A tryptophan set in a strand, with a histidine and several prolines nearby, marks the binding site on this target, a cupin domain protein from Microbulbifer. No laboratory measurements lie behind what follows: the structures and the binding outcomes are all computational predictions.

Target sequence: MKTNKSIRQKYYHLWTDENYISRTTEQYFTDFALIQYSNPTPEYHYQDLPVVKGSEFAILPPGWESDFHPTPSPQWVITLSGQWSTTTKDGVSITYQPGDVHFGGDLPIEELPLNQQGHRALNPSSKEPAKVLIIPVNSPLTPPQNRGTP

Starting binder, a minibinder of 93 residues: GRDELIDRFLARVAAGEDEITVTDADGWSISAVIVDRYGMRILYATAESPSGTPSYLLMAVGMRASDPRAVSPAVLERLRELLRRLFRRLEAE

Backbone model:
């Protein structure tokens, strides 16, 4: 699984376990396929991803924050500039830098109040906006088999 | 003070208003819109100091598919707590 670290893609996966605790787990796509056409410079592709439903840019202004809330539907969030952070109920906090990949899979739980599930988010900067690309998809990623480690 | 401003804001949220602006005599303000998005009712609030420095809050204030006008007392008290934190931050600047 970790034989070549340069041929993998890290992402931070937000998900909800069987006890309704939201978690953040650092995960990797590793099974890249070598793709070659005529006259090749080889490329490595990972294509086993959910179908895209749309996309949008979002700007999180300086001083922006949220209360705990679920991710409404499965989605990628790619950080383009600035910084933003998420904290899940397991206590894991990630501050995303440009190039970091977030997958929101902490979907709504009908049994819990909205502010007692999902994640909090904020822009920790008092000066700089965070700019992200949001890509909703048609299905969540498979959660890790074990609970994430804090 | 800012507690009186927050009280006036929360009273209008409790009254079911979806677009709110309150300002005090010292120039502090809270403005908000409450919208339905992705099956939730979401509050987007801006708190501003007299100099116009803003701070922003996003909060889910209603259940998916619930009555969009009802905000529970527990949610109102959480909103009060969050707004107090925003104003303390703005005052410290």
């Amino acid at each position: 699984m970790k034989t070549n670290k340069s041929i993998r893609q890290k992402y931070y996966h937000l998900w909800t376990d069987e006890n309704y605790i939201s978690r953040t787990t650092e995960q990797y796509f590793t099974d890249f396929a070598l793709i070659q056409y005529s006259n090749p410079t080889p490329e490595y592709h990972y294509q086993d991803l959910p179908v895209v439903k749309g996309s949008e840019f979002a700007i999180l202004p300086p001083g922006w924050e949220s209360d705990f809330h679920p991710t409404p539907s499965p989605q990628w969030v790619i950080t383009l500039s600035g910084q933003w952070s998420t904290t899940t109920k397991d206590g894991v906090s990630i501050t995303y830098q440009p190039g970091d990949v977030h997958f929101g899979g902490d979907l709504p739980i009908e049994e819990l109040p909205l502010n007692q599930q999902g994640h909090r988010a904020l822009n920790p900067s008092s000066k700089e906006p965070a700019k992200v690309l949001i890509i909703p998809v048609n299905s969540p990623l498979t959660p890790p088999q074990n609970r994430g480690t804090p | 003070g800012r507690d009186e401003l927050i009280d006036r804001f929360l009273a209008r949220v409790a009254a079911g208003e979806d677009e709110i602006t309150v300002t005090d005599a010292d120039g502090w303000s809270i403005s908000a819109v409450i919208v339905d998005r992705y099956g939730m009712r979401i509050l987007y609030a801006t708190a501003e100091s007299p100099s116009g420095t803003p701070s922003y809050l996003l909060m889910a204030v209603g259940m998916r598919a619930s009555d969009p006008r009802a905000v529970s007392p527990a949610v109102l008290e959480r909103l009060r707590e969050l707004l107090r934190r925003l104003f303390r931050r703005l005052e410290a600047e």

The tryptophan is Trp64 of the target. Beside it in strands lie Glu65 and Ser66, while Pro61, Gly63, Asp67, His69, Pro70, Pro72 and Leu114 sit in loops. The starting binder lays a strand, residues 56 to 63, along this surface. Tyr56 packs on Pro61 and Trp64, Leu58 packs on Trp64 and Ser66, and both form backbone hydrogen bonds with the target. Behind the strand, a binder helix brings Arg78 to Asp67 and both Arg85 and Arg89 to Glu65, each as a salt bridge. Tyr38 and Met40 rest on the prolines.

The first step places arginine in place of Tyr56, in the binder's strand, and the predicted effect is strongly negative. Tyr56 lies against Pro61 and Trp64 and shares backbone hydrogen bonds with Glu65. With arginine, the model settles on no reliable placement, so no new contacts can be read. A likely reason is that a charged chain replaces an aromatic one on a largely apolar patch. The starting binder remains the working design.

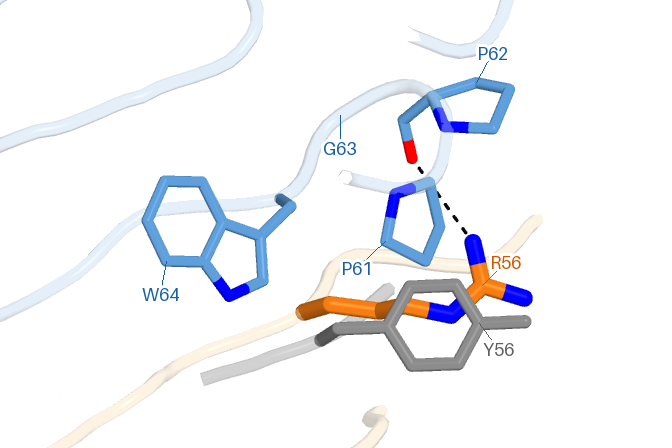
Arginine (orange) in place of Tyr56 (gray) on the binder, with target residues Pro61, Pro62, Gly63 and Trp64 in blue. Dashes in these pictures mark polar contacts in a single prediction; the text counts only contacts that most of the models share.

The second step makes two changes in the same strand: aspartate in place of Tyr56 and leucine in place of Met59. Together they are predicted to weaken binding by a wide margin. Met59 only grazes Asp67, so Tyr56 has the larger contacts to lose, and aspartate is both small and charged. Again the binder's position is not predicted reliably. The pair is not separated, so neither change can be blamed alone, and the working design is kept.

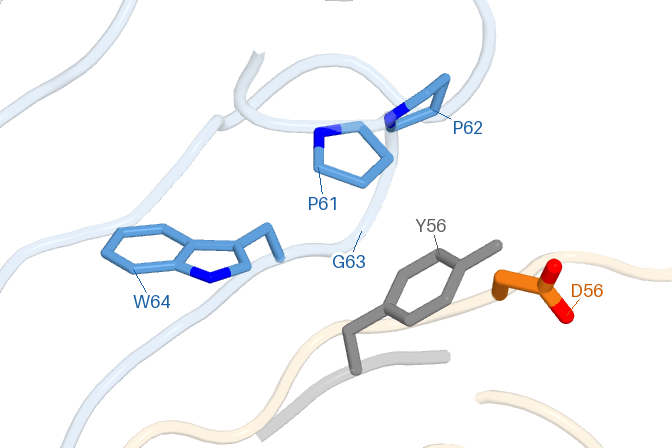
Aspartate in place of Tyr56, laid onto the earlier design's pose, near target residues Pro61, Pro62, Gly63 and Trp64.

The third step puts phenylalanine in place of Ala60, farther along the strand, and predicted affinity rises sharply. The small alanine meets only Leu114 of the target. Phenylalanine reaches His69, Pro70 and Pro72 as well, while Met40 exchanges its contact with Pro72 for one with Pro108. The larger aromatic surface probably suits this cluster of rings and prolines. This binder becomes the working design.

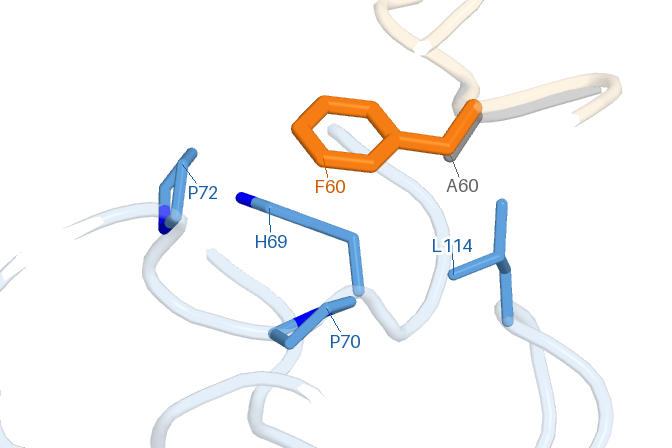
Phenylalanine in place of Ala60, with target residues His69, Pro70, Pro72 and Leu114.

The fourth step combines phenylalanine in place of Met40, in a neighboring strand, with glutamine in place of Arg78, on the helix. The result scores far below the working design. Phe40 keeps the contacts with Pro108 and Leu114 and adds Pro72. Gln78 gives up the salt bridge with Asp67 for a hydrogen bond to Asn115, and Met63 loses Leu114. The lost charge pairing may be what costs most, though the two changes are not tested apart. Neither is retained.

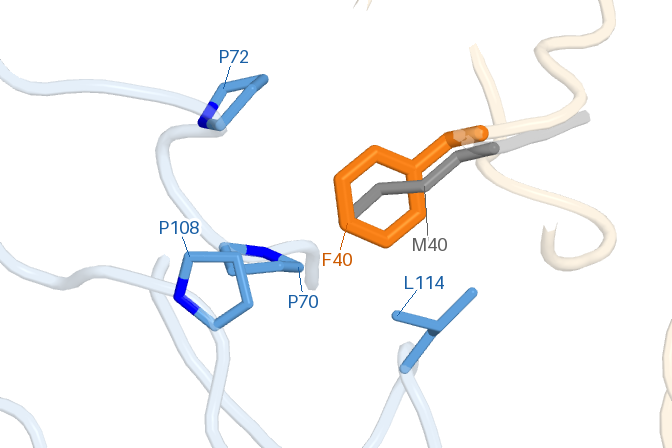
Phenylalanine in place of Met40, with target residues Pro70, Pro72, Pro108 and Leu114.

The fifth step changes two helix residues, with isoleucine in place of Arg78 and valine in place of Leu82: a large predicted loss. Both original residues pack on Asp67, and Arg78 also pairs with its charge. Ile78 scarcely meets Asp67 and Asn115, Val82 has no lasting contact, and Tyr56 loses a backbone hydrogen bond with Gly63. An uncharged chain cannot replace the salt bridge, which probably contributes. The working design is unchanged.

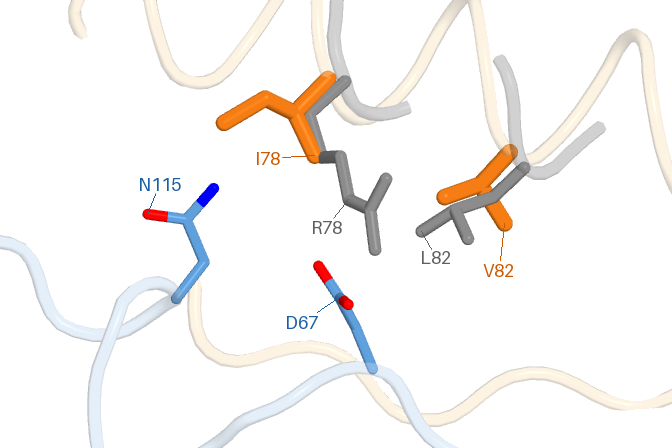
Isoleucine in place of Arg78 and valine in place of Leu82, with target residues Asp67 and Asn115.

At the sixth step, phenylalanine takes the place of Leu57 in the strand, and predicted affinity falls clearly, though less drastically than in the step before. Leu57 packs on Glu65 and Ser66, whereas Phe57 keeps only Glu65. Elsewhere, Tyr56 loses its backbone bond with Gly63 and Leu86 its contact with Glu65. The bulkier ring possibly disturbs its neighbors. Leu57 stays.

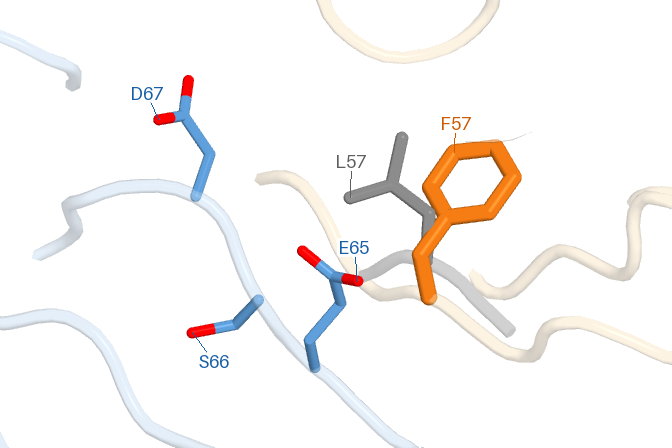
Phenylalanine in place of Leu57, with target residues Glu65, Ser66 and Asp67.

The seventh step joins proline in place of Leu58, in mid-strand, to glutamate in place of Leu82, on the helix. The pair is predicted to weaken binding greatly. Leu58 packs on Trp64, Ser66 and His69 and forms backbone hydrogen bonds with Glu65 and Asp67; Leu82 packs on Asp67. No dependable pose emerges for the variant. Proline is poorly suited to backbone hydrogen bonding, and glutamate brings negative charge toward Asp67, so either could contribute. The working design stands.

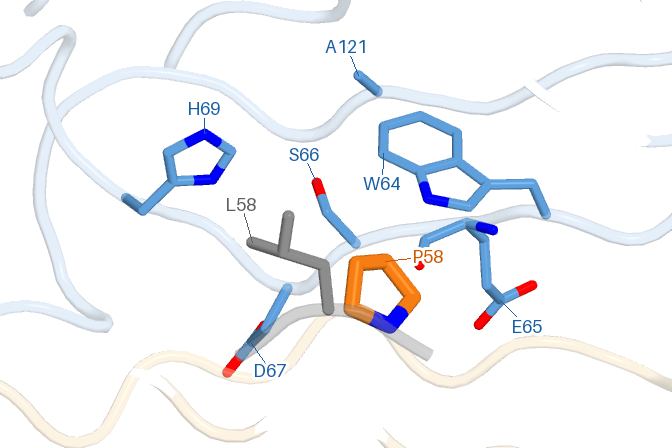
Proline in place of Leu58, laid onto the earlier design's pose, near target residues Trp64, Glu65, Ser66, Asp67, His69 and Ala121.

The eighth step sets tryptophan in place of Gly62, near the end of the strand, and the predicted effect is heavily negative. Both residues make only slight contact with Leu114, but the whole pose shifts. Leu57 now packs on Trp64 and, like Met59, forms backbone hydrogen bonds with Glu65, while Tyr56 loses Pro61, Trp64 and Gly63. The bulk of tryptophan may force this rearrangement. Gly62 is kept in the working design.

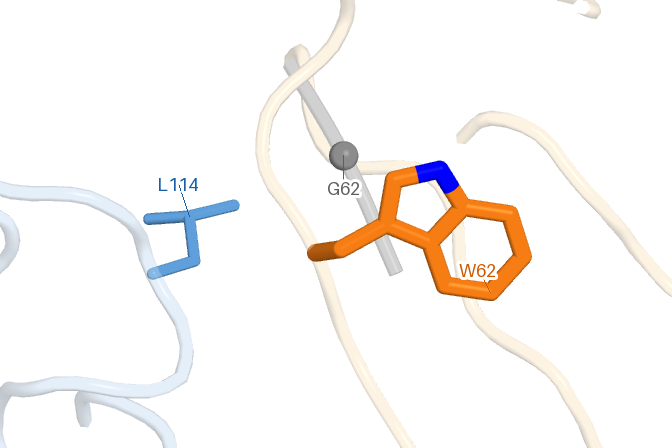
Tryptophan in place of Gly62, with the old binder laid onto the new pose, near target residue Leu114.

The ninth step trims the helix, with valine in place of Leu86, and costs the design a great deal of predicted affinity. Leu86 packs on Glu65, which the shorter valine hardly reaches. The strand suffers too: Tyr56 loses its backbone bond with Gly63, and Leu57 its contact with Ser66. The smaller side chain plausibly leaves the helix less well supported against the target. Leu86 remains.

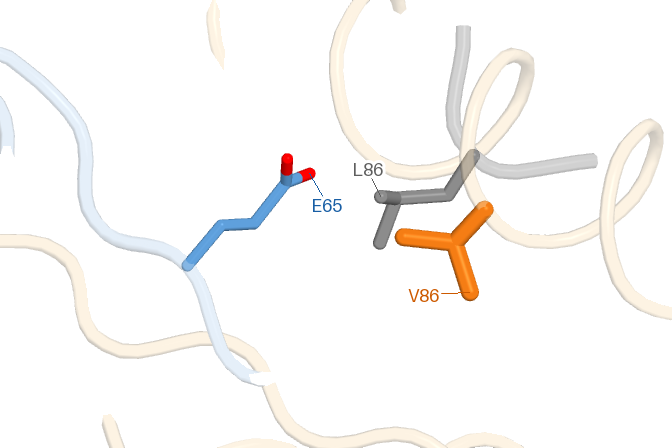
Valine in place of Leu86, with target residue Glu65.

The tenth step pairs valine in place of Tyr38, in a loop, with lysine in place of Phe60, in the strand; the combination scores far below the working design. Tyr38 packs on Pro72, and Phe60 covers His69, Pro70, Pro72 and Leu114. The variant has no trustworthy placement. Two aromatic rings vanish from a proline-rich area, which is a probable cause, but their shares cannot be told apart. Both rings are retained.

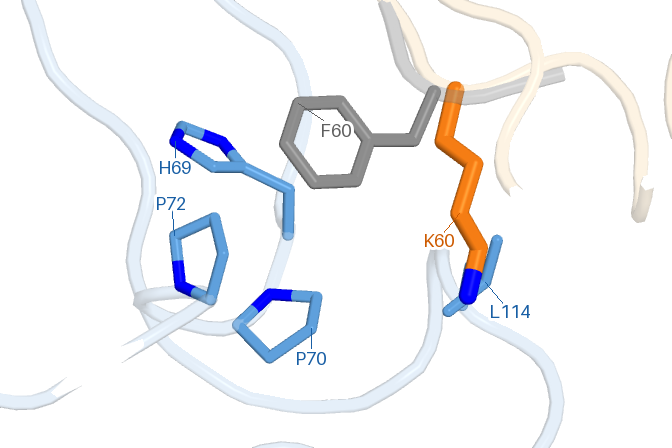
Lysine in place of Phe60, laid onto the earlier design's pose, near target residues His69, Pro70, Pro72 and Leu114.

The eleventh step tries valine in place of Met40, this time with nothing else altered, and there is a clear predicted loss. Met40 packs on Pro108 and Leu114. Valine, being shorter, makes only a faint contact with Pro72, so lost apolar contact is the likely reason. Met40 stays in the working design.

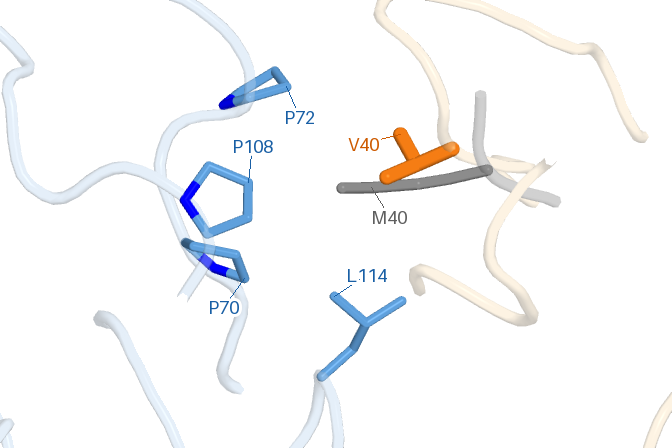
Valine in place of Met40, with target residues Pro70, Pro72, Pro108 and Leu114.

The twelfth step brings leucine in place of Gly62, in the strand, and serine in place of Val75, on the helix. Together they are predicted to strengthen binding clearly. Ser75 gains a hydrogen bond to Asn115, where Val75 has no steady contact; Leu62 only brushes Asn115. The pose moves as well: Leu57 now packs on Trp64 and bonds through its backbone with Glu65, while Tyr56 gives up Pro61 for Gly63. The new polar contact may help, but the credit cannot be divided. Both changes enter the working design.

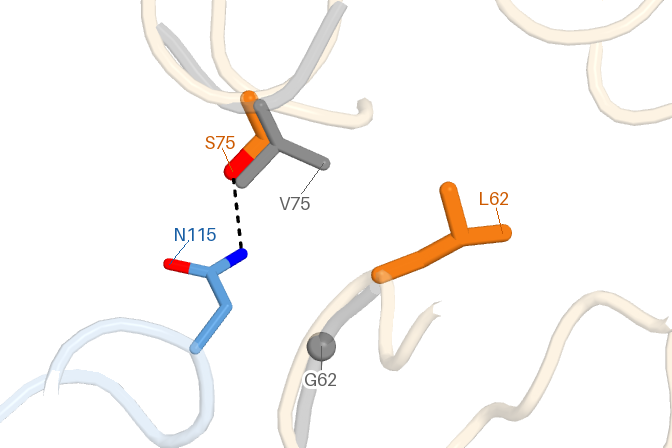
Leucine in place of Gly62 and serine in place of Val75, with the old binder laid onto the new pose, near target residue Asn115.

The thirteenth step puts proline in place of Val61 and methionine in place of Leu62, side by side in the strand. Predicted affinity drops steeply. Val61 packs on His69 and Leu114, and its backbone hydrogen-bonds to Asn115; Pro61 of the binder keeps only His69. Ser75 also loses its bond to Asn115. Proline's limited backbone hydrogen bonding probably matters here, although the methionine is not tested alone. The previous pair of residues is restored.

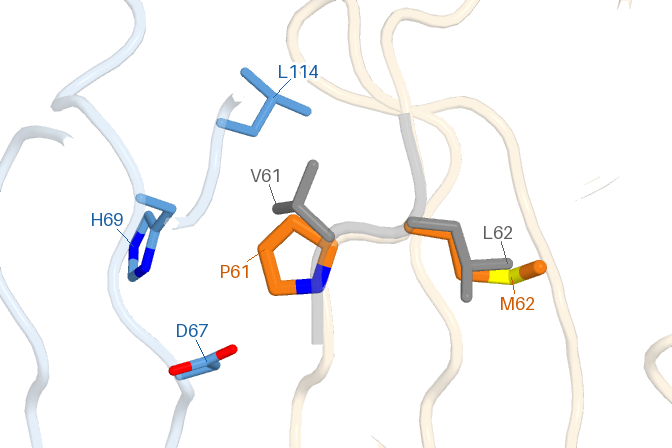
Proline in place of Val61 and methionine in place of Leu62, with target residues Asp67, His69 and Leu114.

The fourteenth step introduces arginine in place of Tyr56 and lysine in place of Leu57, and the pair yields a clear predicted gain. In the shifted pose Tyr56 touches only Gly63, so arginine has less to lose here than in the first step. Lys57 keeps Trp64 and the backbone bonds with Glu65, and adds Pro61 and a backbone bond with Gly63. The extra contacts at position 57 may help, but the two changes are not separated. Both carry forward.

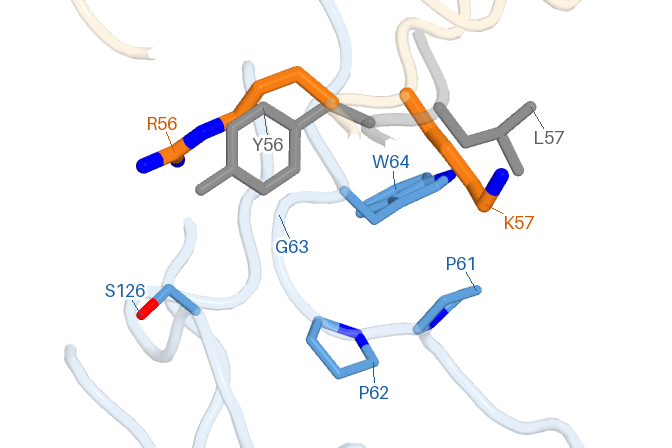
Arginine in place of Tyr56 and lysine in place of Leu57, with target residues Pro61, Pro62, Gly63, Trp64 and Ser126.

The fifteenth step exchanges two strand residues, with phenylalanine in place of Lys57 and serine in place of Arg64, and the predicted effect is essentially neutral. Phe57 holds the same listed contacts as Lys57. Ser64, however, loses the salt bridge with Glu110, the hydrogen bonds to the backbone of Ile109 and Leu112, and most of the contact with Leu114. Why this costs so little is not evident; one change may offset the other. The working design is not replaced.

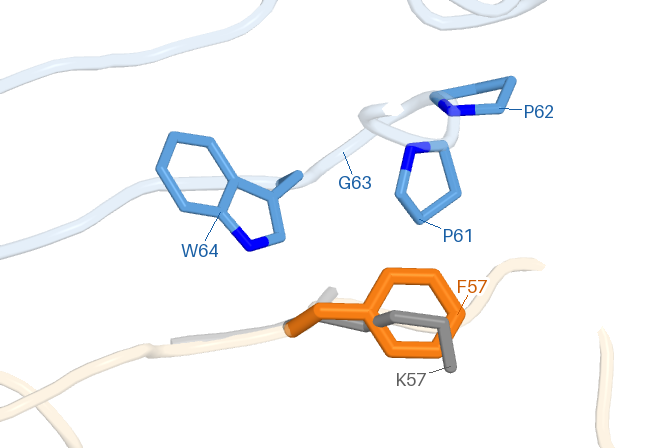
Phenylalanine in place of Lys57, with target residues Pro61, Pro62, Gly63 and Trp64.

The sixteenth step sets lysine in place of Met59, in the strand, and is predicted to weaken binding severely. Met59 packs on Trp64, Ser66 and His69 and shares backbone bonds with Glu65 and Asp67. Lysine retains all of these; the one listed loss is the backbone bond between Lys57 and Gly63. The contacts therefore do not account for so large a drop. Met59 stays.

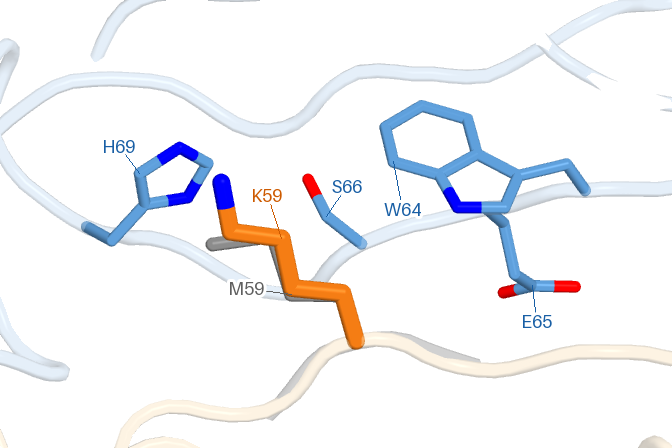
Lysine in place of Met59, with target residues Trp64, Glu65, Ser66 and His69.

The best design overall is thus the one from the fourteenth step. It carries Arg56, Lys57, Phe60, Leu62 and Ser75, and its predicted affinity is far above that of the starting binder.

Final binder: GRDELIDRFLARVAAGEDEITVTDADGWSISAVIVDRYGMRILYATAESPSGTPSRKLMFVLMRASDPRAVSPASLERLRELLRRLFRRLEAE

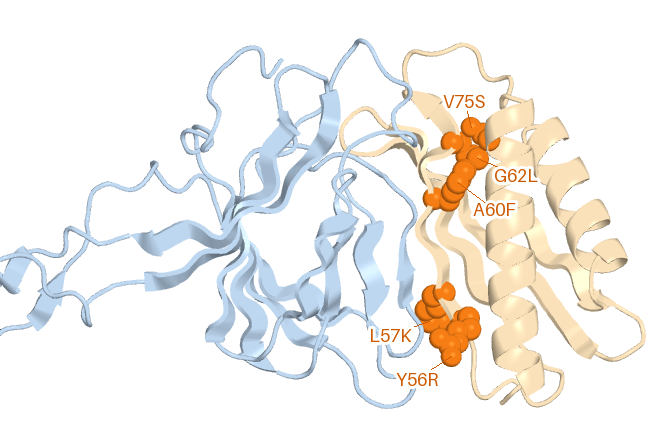
The whole final complex, with the target in pale blue, the binder in pale orange, and side chains that differ from the start as orange spheres.

For this target, the predictions favor a binder strand that pairs through its backbone with Gly63, Glu65 and Asp67 while covering Trp64. In the final pose, positions 57 and 59 do most of this. Position 57 appears to accept lysine or phenylalanine there, though the phenylalanine comes with a second change. Position 59 favors methionine over lysine. Proline is best avoided within the strand: both variants containing it fare much worse, each with another change alongside.

Around the prolines and Leu114, apolar side chains of good size are favored. Methionine at position 40 outscores valine, and phenylalanine at position 60 far outscores alanine, although in the final pose Phe60 rests on Asp67 instead. Tyr38 still covers Pro72, but its value is never isolated. Position 62 tolerates leucine alongside Ser75, whereas tryptophan does badly in the earlier pose.

On the helix, the predictions favor keeping arginine at position 78, opposite Asp67; both variants without it lose heavily, each with a partner change. Leu82 is likewise worth keeping, with the same caution. Leucine is preferred to valine at position 86, at least in the earlier pose, and serine at position 75 offers a hydrogen bond to Asn115. Finally, the pose matters: arginine at position 56 accompanies a large loss when tyrosine there covers Trp64, yet belongs to a favorable pair once the strand has shifted.